Interviewer: How does an antibody grip a site where acidic side chains sit beside exposed backbone and greasy patches? The target is a thiamine-binding protein domain-containing protein from Actinomycetota.

Target: MSSEKARAEFTIEPFTEGDPGPHVKETISVAKRSGLNVEIGPFGTTVTGEQEKIFELVSNLLKTAMENGASRVSLQVTSI

Starting Fv, numbered sequentially along each chain: VH: QVQLQESGPGLVAPSQSLSITCTVSGFSLTSYYVNWVRQPPGKGLEWLGMINTGGRTAYNSALKSRLSISKDNSKSQVFLKMNSLHTDDTARYYCARSDYVNMEYWGQGTTLTVSS VL: DIVLTQSPASLSASVGETVTITCRASGNDVLNFAWYQQKQGKSPQLLVYSASKLADGVPSRFSGSGSGTQYSLKINSLQPEDFGSYYCQHSNLKSITFGGGTKLEIK

Co-folded model of the target and the binder:
Amino acid sequence: MSSEKARAEFTIEPFTEGDPGPHVKETISVAKRSGLNVEIGPFGTTVTGEQEKIFELVSNLLKTAMENGASRVSLQVTSI
Amino acid sequence: QVQLQESGPGLVAPSQSLSITCTVSGFSLTSYYVNWVRQPPGKGLEWLGMINTGGRTAYNSALKSRLSISKDNSKSQVFLKMNSLHTDDTARYYCARSDYVNMEYWGQGTTLTVSS
Amino acid sequence: DIVLTQSPASLSASVGETVTITCRASGNDVLNFAWYQQKQGKSPQLLVYSASKLADGVPSRFSGSGSGTQYSLKINSLQPEDFGSYYCQHSNLKSITFGGGTKLEIK
């Protein structure tokens, strides 16, 4: 059995399609720079990878979002 | 082995409703998302919507008022319903499994003809 | 909404040639980008996800690239099995959208 994997699924408010603010752009940029598998879609953004890396990333995502003006971050972490 | 198979009525009159069933095997609907995509004859692909592992749905905004996607996890079935059919809804309808947005496994599709 | 402009709409090429298909998004959004192949009479198949990552079983002669609003699929040394249609796909925080397609025909 390999290292445990996890998936973080998050949304960042407010969101305007076609013109997302810095809270959205910067937070997704942090996720993309992690090297983990990032997918963006209608239910928000997902990041999948080793569980410990996901925990570290989530801390950075929350800080980045709030520092850049997010009013809410919704986050769900699932063991996979 | 992952498989998806669509089944539907084949021919439907305008203004009626479409119901298509996607029956899946080799995976659980609690672990993967399912998308609906259609392709009119000789034309490109059009995403219709998706249903996530928990049953939340998202739809193509242009078609949202006419679409409904649901599933029955215990029967391994995903359902597409489309109301108020027009002749330009004639297309091949696919279901496709995704981890989220990347559709790795596709059914063979089923043809719907809307004829007046 | 984000529109995908895929070009060319059709392309003729010979076995052994290298071709490039492009896709442009109408706006600077946060998005996920993929490429699909559809052989005549068959269902679509995922080729590239996350702009540049090859799906399982896809030959290395395929490569995807791009960022922002500009994306490309390159096919090196075309093989007979590569002829068919190609579609780009983006997903953003609202929807999933396919490009109009490129039909790749043997010359």
């Amino acid at each position: 059995m390999s290292s445990e994997k996890a998936r973080a699924e998050f949304t960042i408010e407010p969101f305007t399609e076609g013109d997302p603010g810095p809270h959205v752009k910067e937070t997704i940029s942090v996720a993309k720079r992690s090297g983990l598998n990032v997918e963006i879609g209608p239910f928000g953004t997902t990041v999948t990878g080793e569980q410990e890396k996901i925990f570290e990333l989530v801390s950075n995502l929350l800080k980045t979002a709030m520092e850049n003006g997010a009013s809410r971050v919704s986050l769900q972490v699932t063991s996979i | 082995q992952v498989q998806l198979q669509e089944s539907g009525p084949g021919l439907v009159a305008p203004s009626q409703s479409l119901s298509i069933t996607c029956t899946v095997s080799g995976f659980s609907l609690t672990s993967y998302y399912v998308n609906w995509v259609r392709q009119p004859p000789g034309k490109g692909l059009e995403w219709l919507g998706m249903i996530n592992t928990g049953g939340r749905t998202a739809y193509n905004s242009a078609l949202k008022s006419r679409l409904s996607i649901s599933k029955d996890n215990s029967k391994s079935q995903v359902f597409l319903k489309m109301n108020s059919l027009h002749t330009d809804d004639t297309a091949r309808y696919y279901c496709a499994r995704s981890d989220y947005v990347n559709m790795e496994y596709w059914g063979q599709g089923t043809t719907l003809t809307v004829s007046s | 909404d984000i529109v995908l402009t895929q070009s060319p709409a059709s392309l003729s090429a010979s076995v052994g040639e290298t071709v490039t298909i492009t896709c442009r998004a109408s706006g600077n959004d946060v998005l996920n980008f993929a490429w699909y192949q559809q052989k005549q009479g068959k269902s679509p198949q995922l080729l590239v996800y996350s702009a540049s990552k090859l799906a399982d079983g896809v030959p290395s002669r395929f490569s995807g690239s791009g960022s922002g609003t500009q994306y490309s699929l390159k096919i090196n040394s075309l093989q007979p099995e590569d002829f068919g249609s190609y579609y780009c796909q983006h997903s953003n925080l609202k929807s999933i959208t396919f490009g109009g397609g490129t039909k790749l025909e043997i010359k």

Designer: It must accommodate the target's Glu17 and Glu39, bond to the backbone around Ile40, and cover Pro42 and Phe43. All structures and binding effects here are computed, not measured.

Interviewer: What does light L31V/K94P do?

Designer: It is predicted to be strongly deleterious, with no reliable pose. Light Leu31 had a backbone hydrogen bond to target Lys32, and light Lys94 a salt bridge to target Glu17. Proline removes that charge and constrains the loop, but either substitution could be responsible.

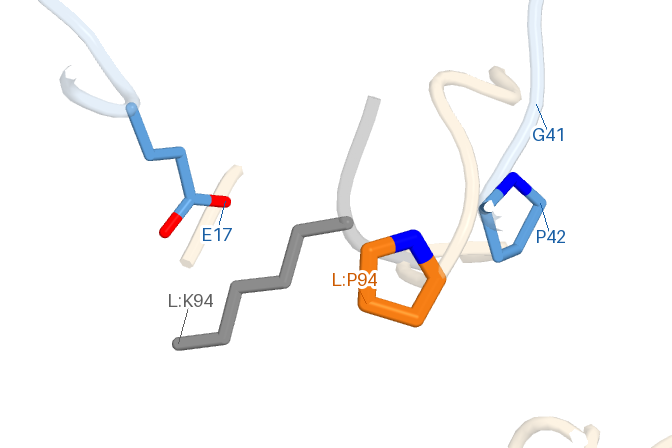
Light K94P overlaid on the earlier pose near target Glu17, Gly41 and Pro42, with the old side chain gray, the new orange and target residues blue. Throughout, dashed lines are the polar contacts of just the one model drawn; a bond that most other predictions lack is treated as absent in the text.

Interviewer: And heavy Y100S with light D29T?

Designer: That mutant is predicted to be neutral. Heavy Tyr100 hydrogen-bonds to the backbone of target Gly41, Phe43 and Gly44; serine keeps only contacts with Glu39 and Thr46. Light Thr29 gives up a bond to target Gly18 but removes a negative charge near Glu17, which may compensate.

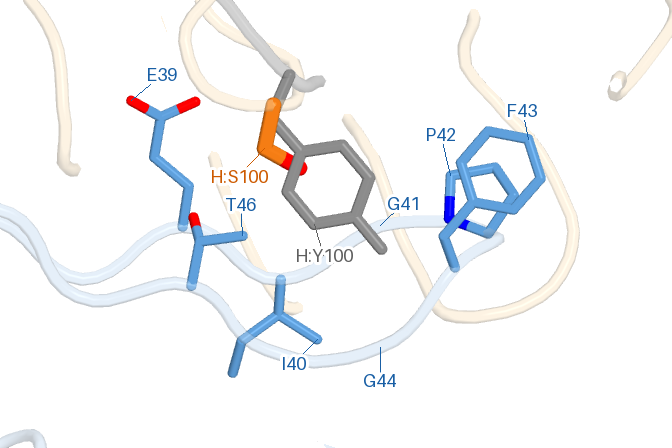
Heavy Y100S beside target Glu39 through Gly44 and Thr46.

Interviewer: What about heavy Y33M/Y100V?

Designer: The pair is computed to be highly unfavorable, and no dependable complex emerges. Both tyrosines packed against target Phe43, and heavy Tyr33 also hydrogen-bonded to target Glu9. Losing both rings and hydroxyls together may be too much.

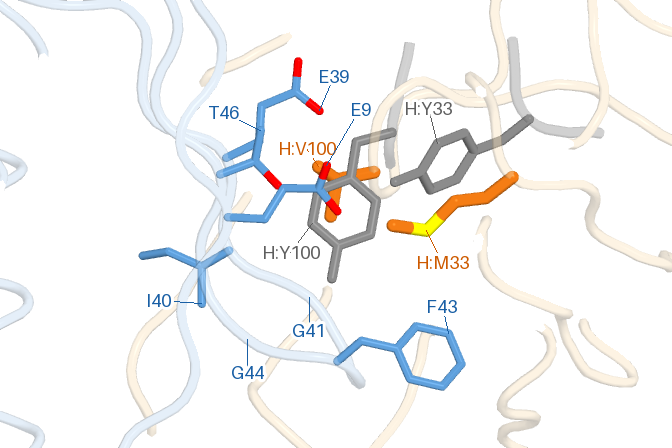
Heavy Y33M/Y100V with target Glu9, Glu39, Phe43 and neighbors.

Interviewer: Heavy Y33S with light V30T?

Designer: The predicted effect is severely deleterious, and the pose is uncertain. Serine lacks the ring that met target Phe43, while threonine puts a hydroxyl where light Val30 rested against the target helix at Lys25 and Ile28. Either could weaken nonpolar packing.

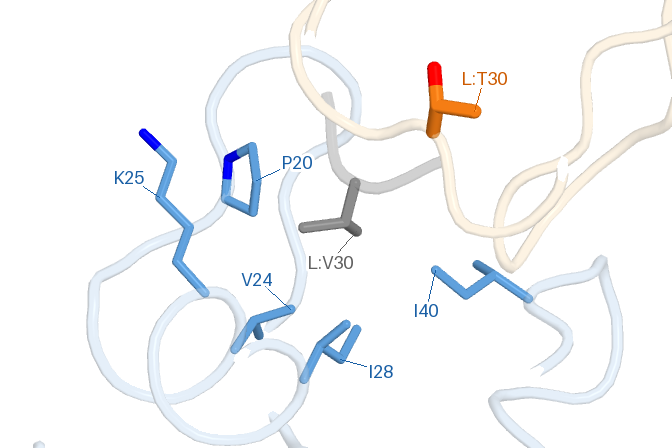
Light V30T overlaid on the earlier pose near target Pro20, Lys25 and Ile28.

Interviewer: How does heavy E104D with light L31G fare?

Designer: It is computed to be favorable and becomes the working design. Light Gly31 keeps the bond to target Lys32, which needs only backbone. Heavy position 104 has no lasting target contact either way, and light Ile96 leaves target Pro42, so the contacts don't explain the gain.

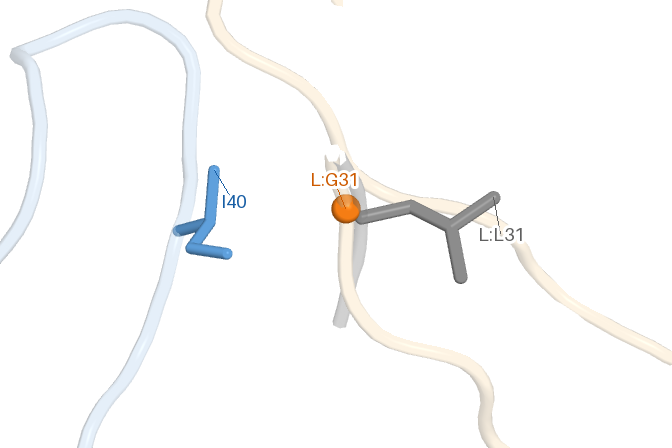
Light L31G near target Ile40.

Interviewer: Suppose we add heavy Y100H and light N92R.

Designer: That is predicted to be strongly deleterious. Light Arg92 forms a salt bridge to target Glu17 where asparagine hardly touched the target. However, heavy His100 loses tyrosine's bonds to the Gly41 to Gly44 loop, and heavy Val101 loses its bond to target Glu39. Since serine was tolerated at heavy 100 in another pairing, the missing tyrosine may not be the whole cause.

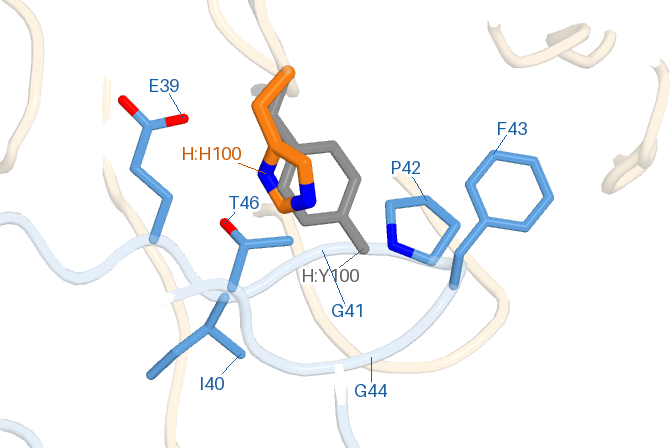
Heavy Y100H beside target Glu39 through Gly44 and Thr46.

Interviewer: What happens with light A55E/K94E?

Designer: The mutant is predicted to be beneficial and is carried forward. By this stage light Lys94 only packs against target Glu17, without a salt bridge. Glutamate adds packing on target Phe15 and a hydrogen bond to the Gly18 backbone, perhaps outweighing repulsion from Glu17. Light Asn28 also gains a bond to target Lys25. Light Glu55 makes no persistent contact, though an indirect contribution remains possible.

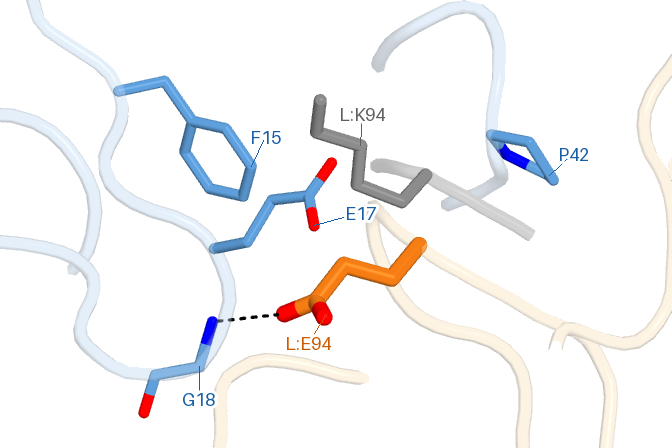
Light K94E with target Phe15, Glu17, Gly18 and Pro42.

Interviewer: And light G31N/S91V?

Designer: It is computed to be very unfavorable. Light Asn31 loses the backbone bond to target Lys32, and light Val91 lacks the hydroxyl with which serine bonded to the target's Ile40 backbone. Heavy Val101 also lets go of target Glu39, suggesting the disturbance spreads.

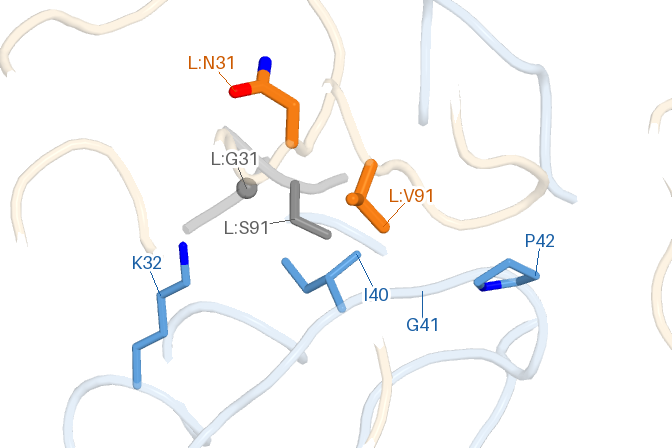
Light G31N/S91V near target Lys32, Ile40, Gly41 and Pro42.

Interviewer: What about heavy V101S with light N32K?

Designer: A large deleterious effect is predicted, with no trustworthy pose. Heavy Val101 packed against and bonded to target Glu39, while light Asn32 bonded to the target's Val38 backbone. Serine offers less packing surface, and lysine may fit poorly against this strand, but their effects can't be separated.

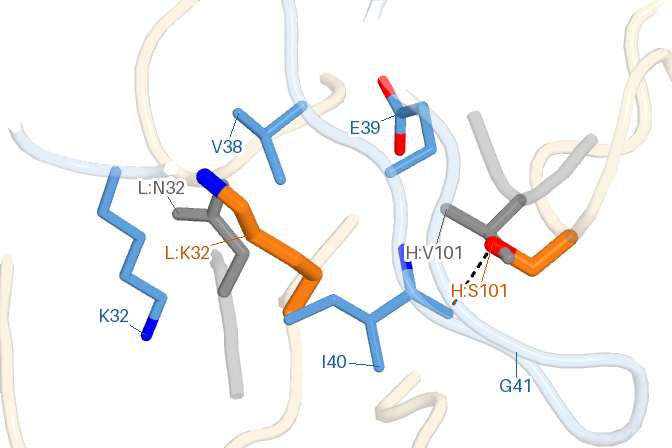
Heavy V101S and light N32K near target Lys32 and Val38 through Gly41.

Interviewer: Light N32I/L93Y?

Designer: This one is predicted to be neutral, so the working design stands. Light Ile32 trades the backbone bond for packing on target Val38 and Ile40. Light Tyr93 keeps leucine's contacts with target Phe15, Ile40 and Gly44 and adds a hydrogen bond to Thr45. Light Ser50 loses its bond to target Asn37, so gains and losses may cancel.

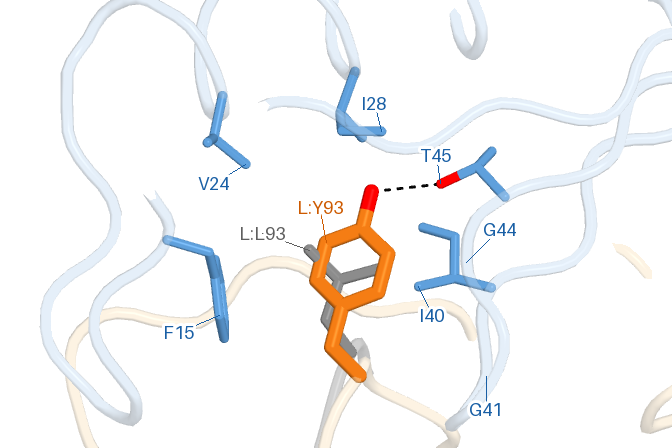
Light L93Y among target Phe15, Ile28, Ile40, Gly44 and Thr45.

Interviewer: How about heavy M50I with light G31Y?

Designer: The combination is computed to be sharply unfavorable. Heavy Met50 covered target Pro42 and Phe43, whereas branched isoleucine reaches only Phe43. Light Tyr31 retains the bond to target Lys32 and adds packing on Ile28 and Ile40, but light Asn28 and Val30 lose contacts with target Lys25 and Pro20, respectively. The ring may displace its own loop.

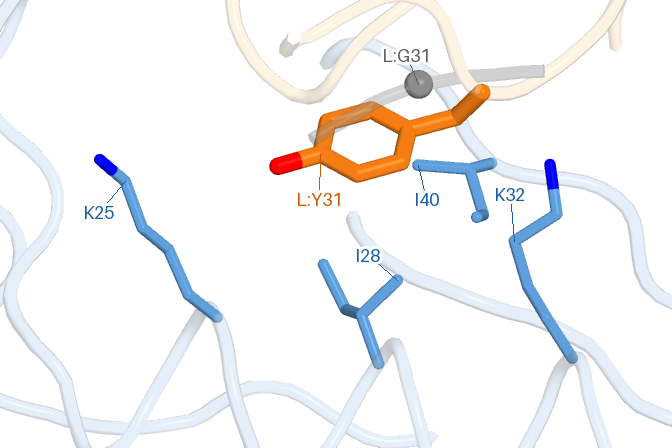
Light G31Y with target Lys25, Ile28, Lys32 and Ile40.

Interviewer: What does heavy S98G/D99R do?

Designer: It is predicted to be beneficial, giving a new working design. Heavy Asp99 placed a negative charge near target Glu39. Arginine only grazes that residue, so relief of repulsion is a likelier explanation than a salt bridge. Heavy Asn102 gains packing on Glu39 too. Heavy position 98 stays clear of the target, although glycine could help the loop settle.

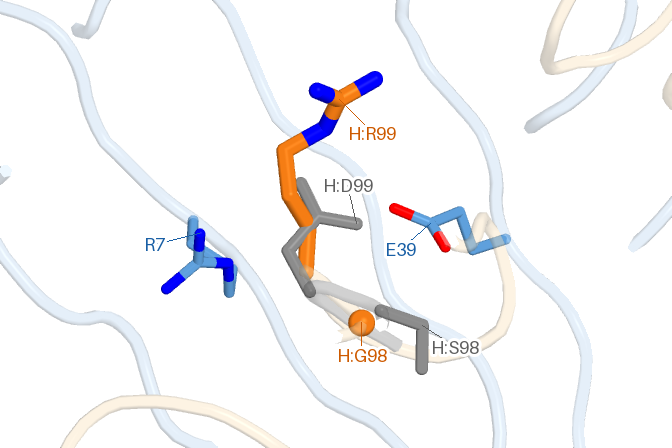
Heavy S98G/D99R near target Arg7 and Glu39.

Interviewer: And heavy T53H/M103A?

Designer: The prediction is neutral. Neither position holds a target contact before or after. Hydrogen bonds from heavy Asn102 to target Glu39 and from light Ser50 to target Asn37 disappear at no evident cost.

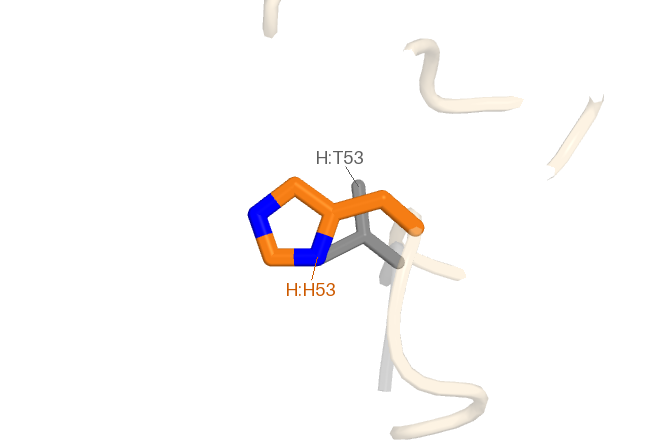
Heavy T53H, with no target residue near enough to draw.

Interviewer: Heavy M103A with light S95G?

Designer: That mutant is predicted to be neutral as well. Heavy Ala103 stays off the target, and light position 95 just brushes target Pro42 as serine or glycine, so neither side chain seems to bear much load.

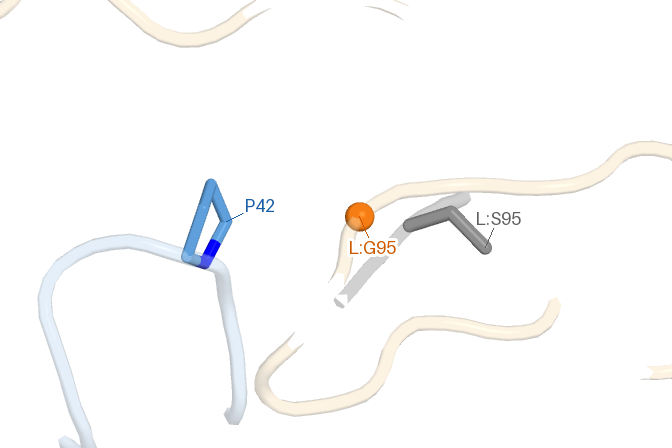
Light S95G beside target Pro42.

Interviewer: And heavy T53H with light S95G?

Designer: No appreciable change is computed. Heavy His53 again finds no partner, and light Gly95 remains at the edge of target Pro42. Light Glu94 loses its packing on target Phe15, apparently harmlessly.

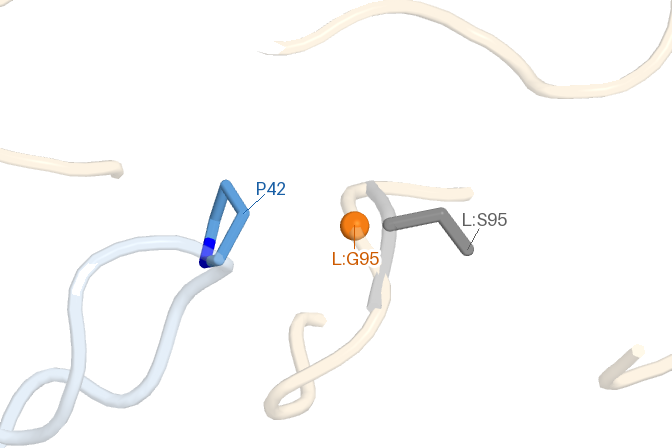
Light S95G and target Pro42 in this pairing.

Interviewer: Which design comes out best?

Designer: The one carrying heavy S98G/D99R/E104D and light L31G/A55E/K94E. It is predicted to be far better than the start, with a confidently modelled interface.

Its sequence: VH: QVQLQESGPGLVAPSQSLSITCTVSGFSLTSYYVNWVRQPPGKGLEWLGMINTGGRTAYNSALKSRLSISKDNSKSQVFLKMNSLHTDDTARYYCARGRYVNMDYWGQGTTLTVSS VL: DIVLTQSPASLSASVGETVTITCRASGNDVGNFAWYQQKQGKSPQLLVYSASKLEDGVPSRFSGSGSGTQYSLKINSLQPEDFGSYYCQHSNLESITFGGGTKLEIK

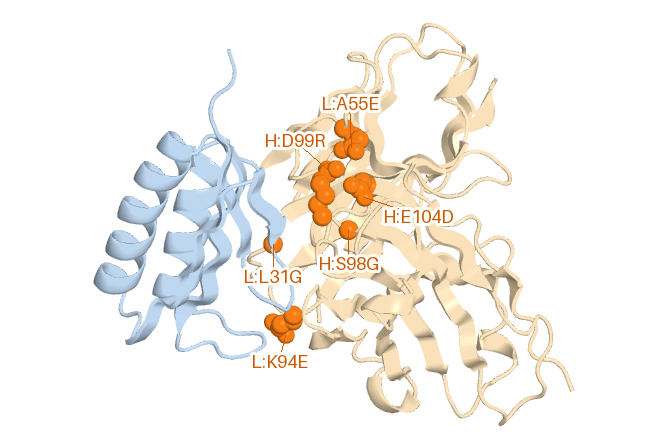
The final complex, with the target pale blue, the binder pale orange and changed side chains as orange spheres.

Interviewer: So what does this target want?

Designer: The predictions favor aromatic and flexible nonpolar cover for the target's Pro42 and Phe43, supplied by heavy Tyr33, Met50 and Tyr100. They favor heavy Val101 and Asn102 against target Glu39, without an acid at heavy 99. On the light chain, they favor nonpolar Val30 against the target helix, a compact Gly31, Ser91 bonding to the target's Ile40 backbone, and leucine or tyrosine at 93 over target Phe15 and Ile40. Light Glu94 can reach the target's Gly18 backbone, so pairing Glu17 with a positive charge appears unnecessary.

The substitutions to approach warily are those that remove the ring at heavy 33, branch heavy 50, enlarge light Gly31, take the hydroxyl from light 91 or put lysine at light 32. Each was paired with another change, so these cautions remain inferences.